# Tuning a nanobody against a tRNA-guanine transglycosylase-like protein

The target is a tRNA-guanine(15) transglycosylase-like domain-containing protein from the FCB group of bacteria, possibly just one domain of it.

Target sequence: MGVGFPEDLVAAVERGVDLFDCVAPTRNGRNGSAFTPDGPVNIRNAEHREDPRPLDATCDCETCTTFSRGYLRHLFMAEELLGLRLLSLHNVRYLIRLAGEMRAAIRRSAFGPWAAEWRRRYLHSGSA

Starting nanobody, numbered sequentially along the chain: QVQLQESGGGLVQAGGSLRLSCAASGSIAYILRMGWYRQAPGKQRELLASITSKGPPYYADSVKDRFTISRDNAKNTVYLQINSLKPEDTAVYYCNSRIASSKYFMKSYWGQGTQVTVSS

Co-folded model of the target and the binder:
């Protein structure tokens, strides 16, 4: 449980914390952990060795639209700095998109139900 | 080595409907996104709708509520149901998809297009 995990961000917004004050997600990229709608993915896991899927099929960042999990794992196992950069780019984009979804849910007075459904998917589909 | 094949276009009267299909074939390891564009004579190609394997579909405002996109993952096929057609919907309709043909990289592929003509 580190600073900048998606679940911490959602909880902070429930307590009224300004999203612009919560911009420090860089640590997660260094450990090979990628945020996805279905929970975190450890790119170093052997299951990704030949995995053609993106980190996050819903993401529009360069990492998710150009490179597969298998390529990212290859970069991490070879200790290439490019792997860290690509993962961090995705994680930053994921958090920006999450913040946008939270703002939209607040604007339509539906944050509570939105957060409950988000937690159900993120925490029950992957590691928490 | 990846091919996209559109079908289902044709001539239809205003107020009518068509169902367009796009099937992906060849060396396919993963399909990230499939979508539909159109290009009317003298106009720029515009994105109409797209769908990924997860998340809600996207629709352009110009076709929202008249067009419906769906995907059959088992057949690597995307559909566009186009209802309440108007003469201004006359265009060549193109399928586009972002596909990994190998374990490392994804690329965009385009179909050759299918003509939709709406008569008044």
């Amino acid at each position: 449980m580190g600073v900048g995990f998606p679940e911490d961000l959602v909880a902070a917004v429930e307590r009224g914390v300004d999203l612009f004050d919560c911009v420090a997600p860089t640590r997660n990229g260094r450990n090979g952990s990628a945020f996805t709608p279905d929970g975190p993915v450890n790119i170093r896991n052997a299951e990704h060795r030949e995995d053609p899927r993106p980190l996050d099929a819903t993401c529009d960042c360069e990492t998710c639209t150009t490179f597969s999990r298998g390529y990212l794992r290859h970069l991490f196992m070879a200790e290439e700095l490019l792997g860290l950069r690509l993962l961090s780019l995705h994680n930053v984009r994921y958090l920006i998109r999450l913040a946008g979804e939270m703002r939209a849910a607040i604007r339509r007075s539906a944050f509570g139900p939105w957060a409950a459904e988000w937690r159900r998917r993120y925490l029950h589909s992957g590691s928490a | 080595q990846v091919q996209l094949q559109e079908s289902g276009g044709g001539l239809v009267q205003a107020g009518g409907s068509l169902r367009l299909s796009c099937a992906a074939s060849g060396s396919i390891a993963y399909i990230l996104r499939m979508g539909w564009y159109r290009q009317a004579p003298g106009k720029q190609r515009e994105l109409l709708a797209s769908i990924t394997s997860k998340g809600p579909p996207y629709y352009a405002d110009s076709v929202k509520d008249r067009f419906t996109i769906s995907r059959d993952n088992a057949k690597n096929t995307v559909y566009l149901q186009i209802n309440s057609l108007k003469p201004e919907d006359t265009a060549v309709y193109y399928c586009n998809s972002r596909i990994a043909s190998s374990k490392y990289f994804m690329k965009s592929y385009w179909g050759q297009g299918t003509q939709v003509t709406v008569s008044s």

The site centres on the target's Glu50 to Tyr71, a stretch of loop and helix. CDR1 lies against its proline-containing loop, while CDR3 hydrogen-bonds to its backbone. All structures and outcomes here are model predictions, untested by experiment.

Each candidate mutates the working design, the best nanobody so far, and is compared with it.

## Leu32 to Tyr, Gly55 to His, Arg98 to Ser, Met106 to Asn

This candidate is predicted to bind far worse and has no reliable pose. Serine probably cannot reach the target's Thr65 backbone as Arg98 does, and asparagine is a polar substitute for a methionine packed against target Pro54, Thr65 and Thr66. No single mutation can be blamed.

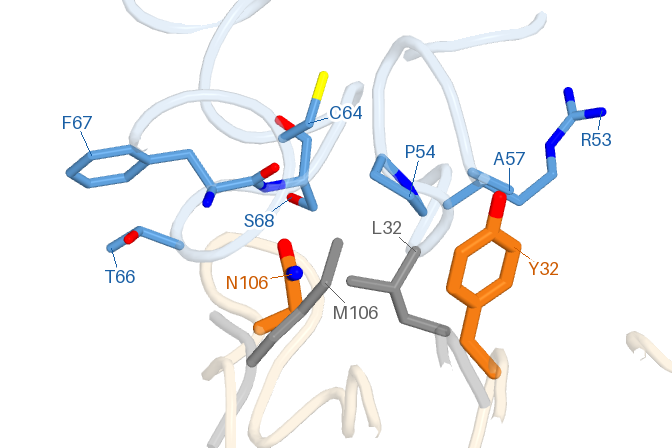
Met106 to Asn and Leu32 to Tyr near target Pro54, Ala57 and Thr66, with old side chains gray, new ones orange and target residues blue. Throughout, dashed lines are the polar contacts of just the one model drawn; the discussion ignores those that don't recur across predictions.

## Arg33 to Gly, Lys54 to Gly, Pro56 to Thr, Arg98 to Lys

Affinity is expected to fall sharply, and the placement is uncertain. Lys54 gives up its salt bridge to target Asp38, and Arg98's hydrogen-bonding group changes. Arg33 and Pro56 have no steady contacts to lose.

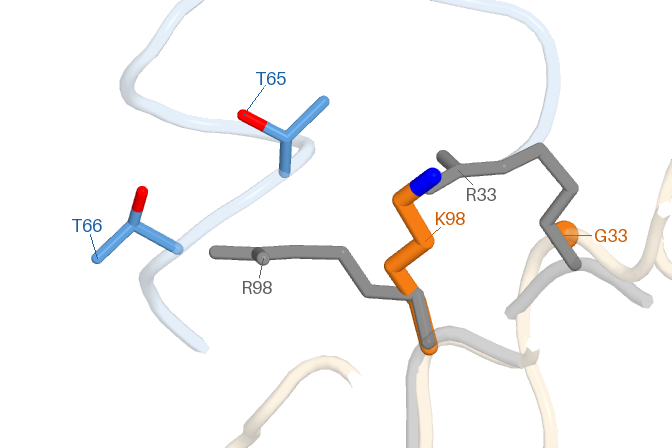
Arg98 to Lys and Arg33 to Gly, overlaid on the earlier pose with target Thr65 and Thr66.

## Tyr30 to Gln, Ser53 to Trp

The pair badly underperforms in silico, with no dependable pose. Glutamine removes a ring lying on target Pro52, Arg53 and Pro54, while tryptophan may crowd a spot where serine only grazes target Ala57.

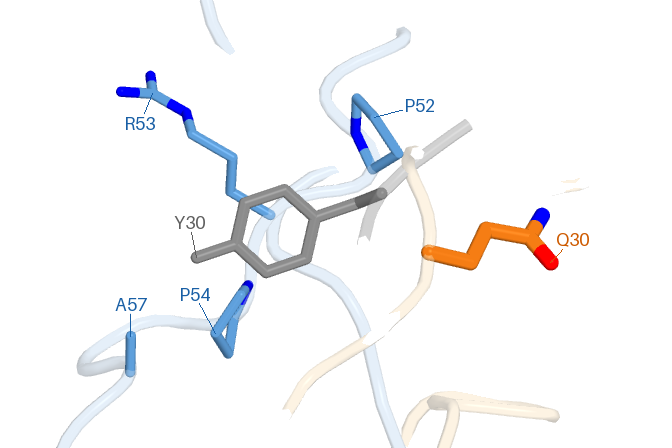
Tyr30 to Gln, overlaid on the earlier pose beside target Pro52, Arg53 and Pro54.

## Leu32 to Met, Tyr104 to Leu

Predicted binding is much weaker, and no convincing complex emerges. Leu32 rests on target Pro54 and Ala57, and Tyr104 on target Gly70 and Tyr71. Both replacements are hydrophobic, so shape may be the problem.

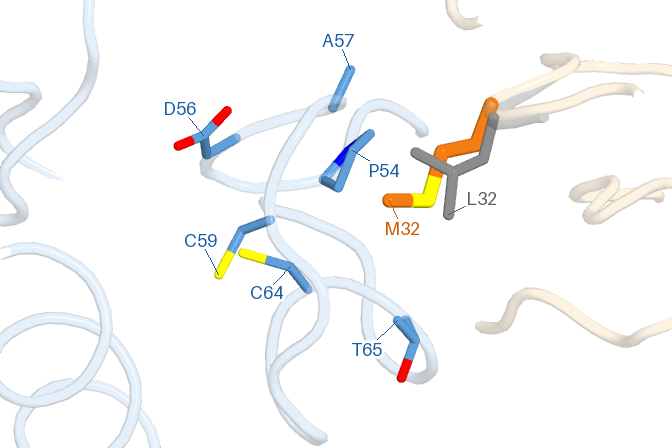
Leu32 to Met near target Pro54 and Ala57.

## Gly55 to Pro, Phe105 to Tyr

These mutations are expected to reduce affinity greatly, leaving the pose unresolved. Phe105 sits against target Phe67 and Tyr71, where a hydroxyl may be hard to accommodate. Gly55 has no steady contact, but proline could distort CDR2.

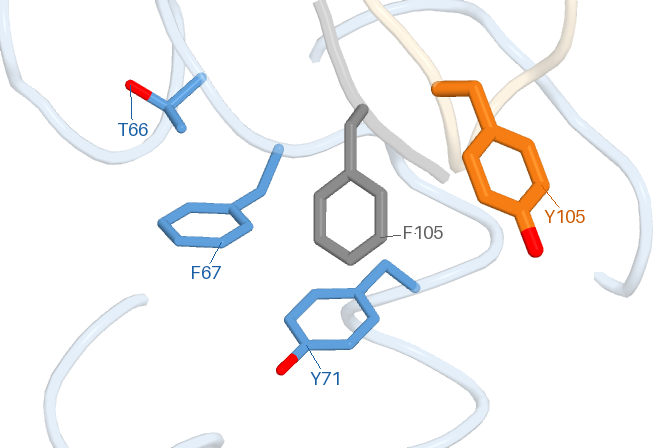
Phe105 to Tyr, overlaid on the earlier pose beside target Phe67 and Tyr71.

## Tyr30 to Ser, Tyr104 to Ala

The candidate is predicted to bind far more weakly and finds no trustworthy placement. Two rings disappear, one from the target's Pro52 to Pro54 and one from its Gly70 and Tyr71, probably sacrificing considerable packing.

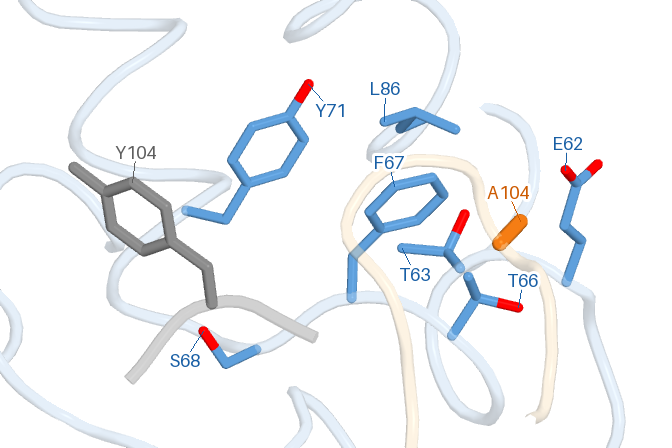
Tyr104 to Ala, overlaid on the earlier pose near target Ser68 and Tyr71.

## Gly55 to Thr, Phe105 to Trp

Here the model predicts much worse binding, without a settled pose. Tryptophan may be too bulky beside target Phe67 and Tyr71, although losing the flexible glycine could also be responsible.

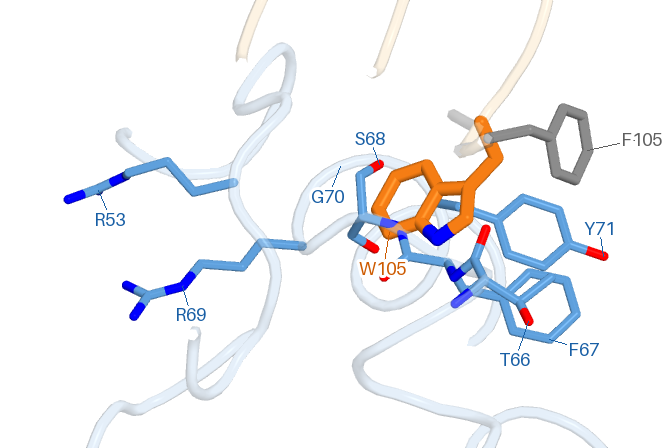
Phe105 to Trp, overlaid on the earlier pose near target Phe67 and Tyr71.

## Phe105 to Tyr, Met106 to Glu

This combination underperforms heavily in silico and cannot be placed reliably. Besides adding the hydroxyl at 105, it puts a charge where methionine covers target Pro54, Thr65 and Thr66, and burying that charge is likely costly.

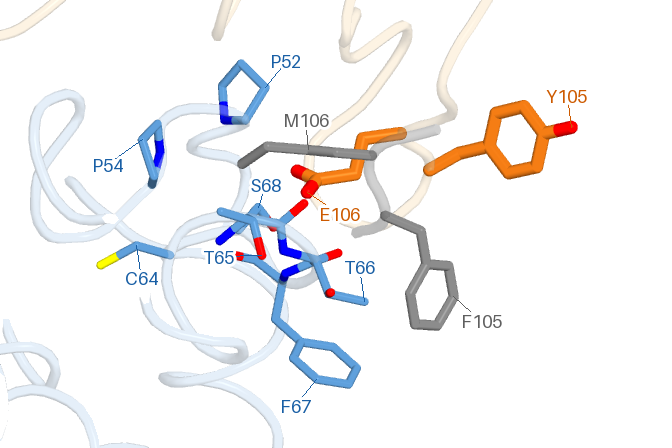
Met106 to Glu and Phe105 to Tyr, overlaid on the earlier pose near target Thr65, Thr66 and Phe67.

## Lys54 to Ser, Tyr104 to Leu

The candidate is predicted to bind worse. Ser54 forfeits the salt bridge to target Asp38 and only brushes target Ala57, Thr58 and Arg121. Leu104 still touches target Tyr71, but loses the Gly70 contact and one of two hydrogen bonds to target Ser68. Either set of losses could matter.

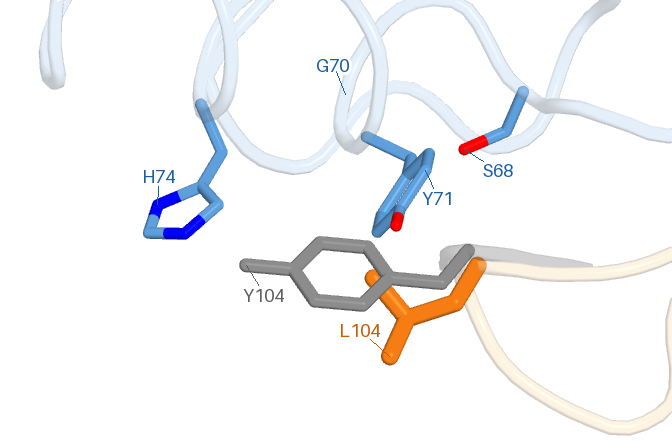
Tyr104 to Leu beside target Ser68, Gly70 and Tyr71.

## Ala29 to Met, Thr52 to Val, Lys103 to Leu, Met106 to Asn

A large drop in affinity is expected, and the pose is uncertain. Leucine cannot replace Lys103's salt bridge to target Glu50, asparagine again displaces the packed methionine, and Met29 adds bulk where alanine meets target Pro52. Their effects cannot be separated.

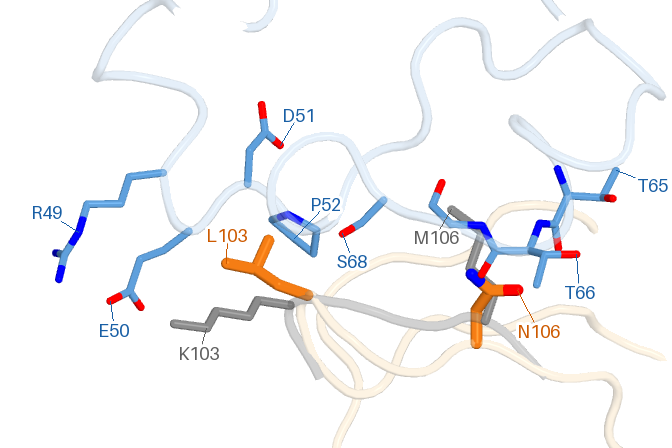
Met106 to Asn and Lys103 to Leu, overlaid on the earlier pose near target Glu50 and Thr66.

## Tyr30 to Met, Met106 to Trp

Binding is predicted to be far weaker, with no credible complex. CDR1 loses its ring against the target's prolines, and tryptophan may overfill the space by target Pro54 and Thr66.

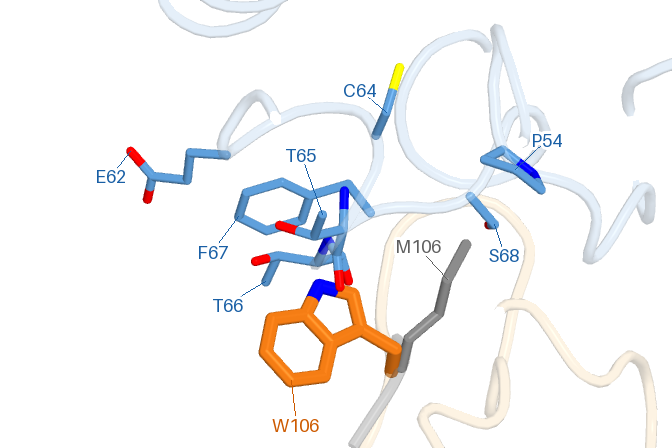
Met106 to Trp, overlaid on the earlier pose near target Pro54, Thr65 and Thr66.

## Thr52 to Ala, Lys103 to Gln

This candidate outperforms the start in silico and becomes the working design. Ala52, like threonine, only grazes target Ala57. Gln103 loses the salt bridge but still lies against target Glu50, keeps the backbone hydrogen bond to target Ser68 and adds a backbone-to-backbone one with target Tyr71. That bond may compensate, though neither mutation is tested alone.

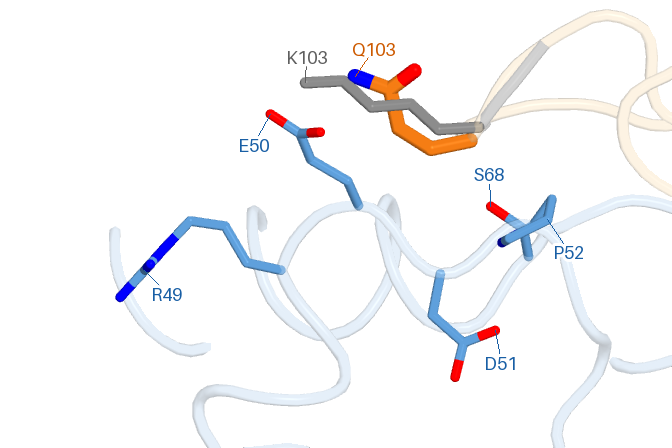
Lys103 to Gln beside target Glu50 and Ser68.

## Leu32 to Tyr, Arg33 to Gly

Together these are expected to enhance affinity, and both are carried forward. Leu32 touches target Pro54, Ala57 and Thr65, whereas Tyr32 covers Pro52, Arg53 and Pro54, a good surface for a flat ring. Gly33 just brushes target Ala57.

The pose shifts: the nanobody's Ala29 and Tyr30 leave target Pro52, and Tyr30 also leaves Arg53. Framework Leu47 gains contact with target Asp60, and CDR2's Ser50 packs against target Thr58 and hydrogen-bonds to its backbone. Removing the arginine may make room for this. Both mutations appeared earlier in much poorer candidates, so context evidently matters.

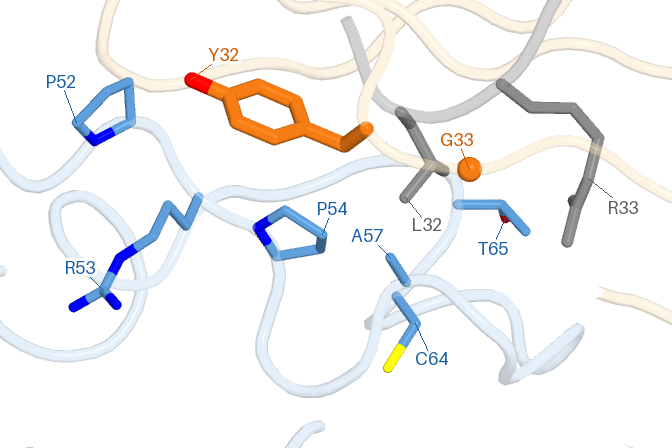
Leu32 to Tyr and Arg33 to Gly near target Pro52, Arg53, Pro54 and Ala57.

## Tyr32 to Leu, Tyr104 to Phe

The candidate is predicted to bind more weakly and is set aside. Phe104 preserves the tyrosine's contacts with target Ser68, Gly70 and Tyr71, while Leu32 merely skims target Pro52, Pro54 and Ala57. Losing the ring at 32 is the likelier cause, and new contacts from Arg98 to target Cys64 and Phe105 to target Tyr71 apparently do not offset it.

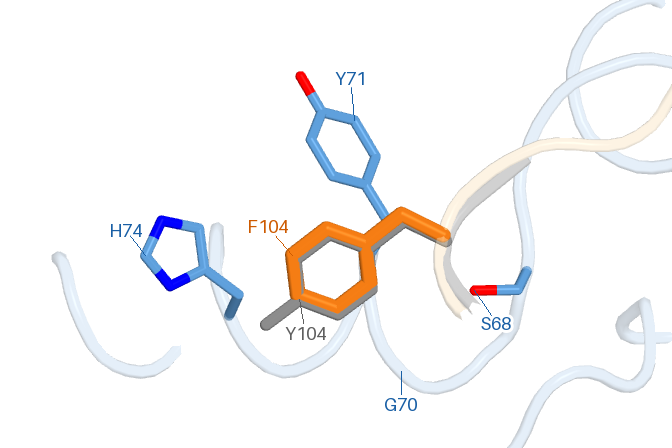
Tyr104 to Phe beside target Ser68, Gly70 and Tyr71.

## Arg98 to Lys, Ser101 to Ile, Gln103 to Lys, Met106 to Leu

This set is predicted to bind more tightly and becomes the working design. Lys103 restores the salt bridge and packing with target Glu50, which glutamine no longer touches in the shifted pose. Lys98 keeps arginine's current hydrogen bonds to the backbone of target Ala57 and Cys59, and packs against Ala57 and Thr65 instead of Cys64 and Thr65.

Leu106 retains methionine's contacts, Ile101 makes no steady ones, and Phe105 gains target Tyr71. The salt bridge is a plausible contributor, but the credit cannot be divided.

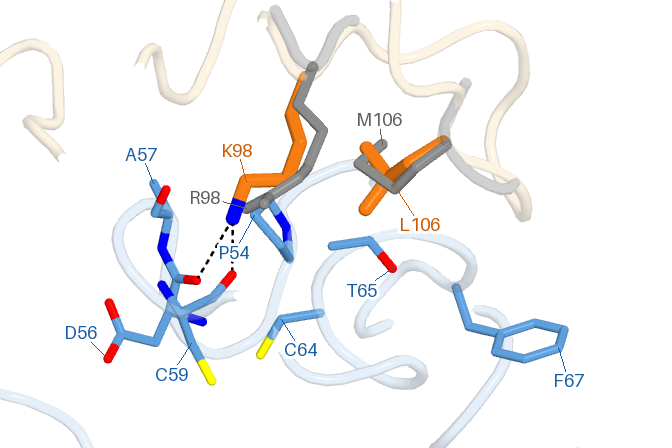
Met106 to Leu and Arg98 to Lys near target Pro54, Ala57, Cys59 and Thr65.

## Ala29 to Ser, Pro56 to Thr

These mutations are expected to reduce affinity substantially and are not kept. Position 29 has no steady contact either way, and Thr56 keeps proline's packing against target Arg121 while adding a hydrogen bond. The contacts do not explain the loss; proline may help hold CDR2 in shape.

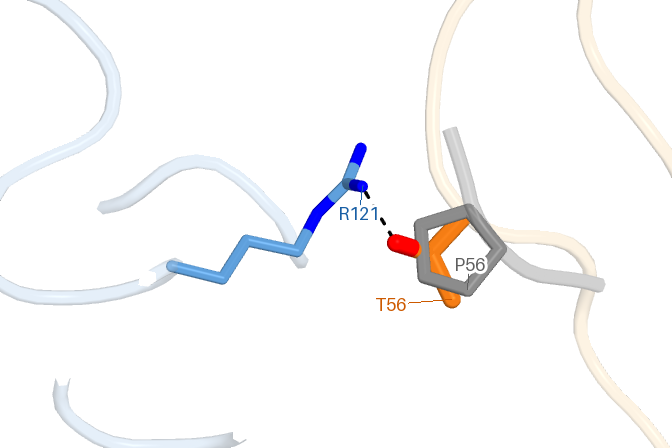
Pro56 to Thr beside target Arg121.

## The resulting nanobody

The best design carries Leu32 to Tyr, Arg33 to Gly, Thr52 to Ala, Arg98 to Lys, Ser101 to Ile and Met106 to Leu. It is predicted to bind far better than the start, with a confidently modelled interface.

Final sequence: QVQLQESGGGLVQAGGSLRLSCAASGSIAYIYGMGWYRQAPGKQRELLASIASKGPPYYADSVKDRFTISRDNAKNTVYLQINSLKPEDTAVYYCNSKIAISKYFLKSYWGQGTQVTVSS

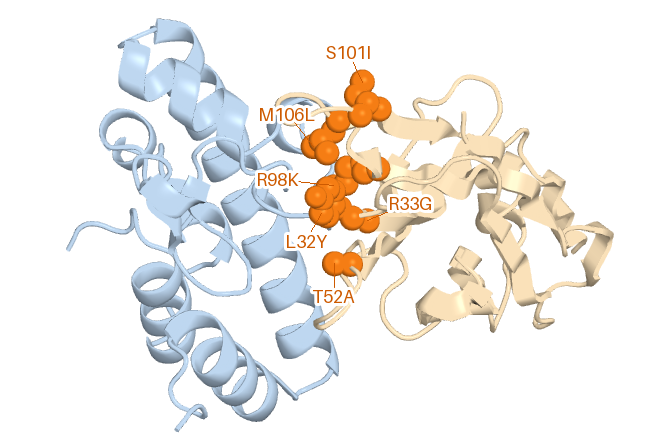
The whole final complex, with the target pale blue, the nanobody pale orange and side chains that differ from the start as orange spheres.

## What this target wants

The predictions favor a CDR3 that hydrogen-bonds along the target's Thr66 to Ser68. Its side chains should offer a positive charge at 103 for target Glu50, an aromatic ring at 104 for Gly70 and Tyr71, phenylalanine at 105 for Phe67 and Tyr71, and a medium-sized hydrophobe at 106 for Pro54 and Thr65 to Phe67. Position 98 suits a long basic residue reaching the target's Ala57 and Cys59 backbone, and Tyr32, paired with Gly33, covers target Pro52 to Pro54.

CDR2 and the framework extend the modelled interface. The nanobody's Leu47, Ser50, Pro56 and Tyr58 meet target Asp60, Thr58, Arg121 and Arg97/Glu101, respectively. Its acidic Asp61 and Asp65 form salt bridges with the target's helical Arg103, Arg107 and Arg108.

The predictions disfavor removing the ring at 32 or 104, enlarging Phe105, putting polar, charged or very bulky residues at 106, and replacing Gly55 or Pro56. Each warning comes from combined mutations, so none is established for one position alone.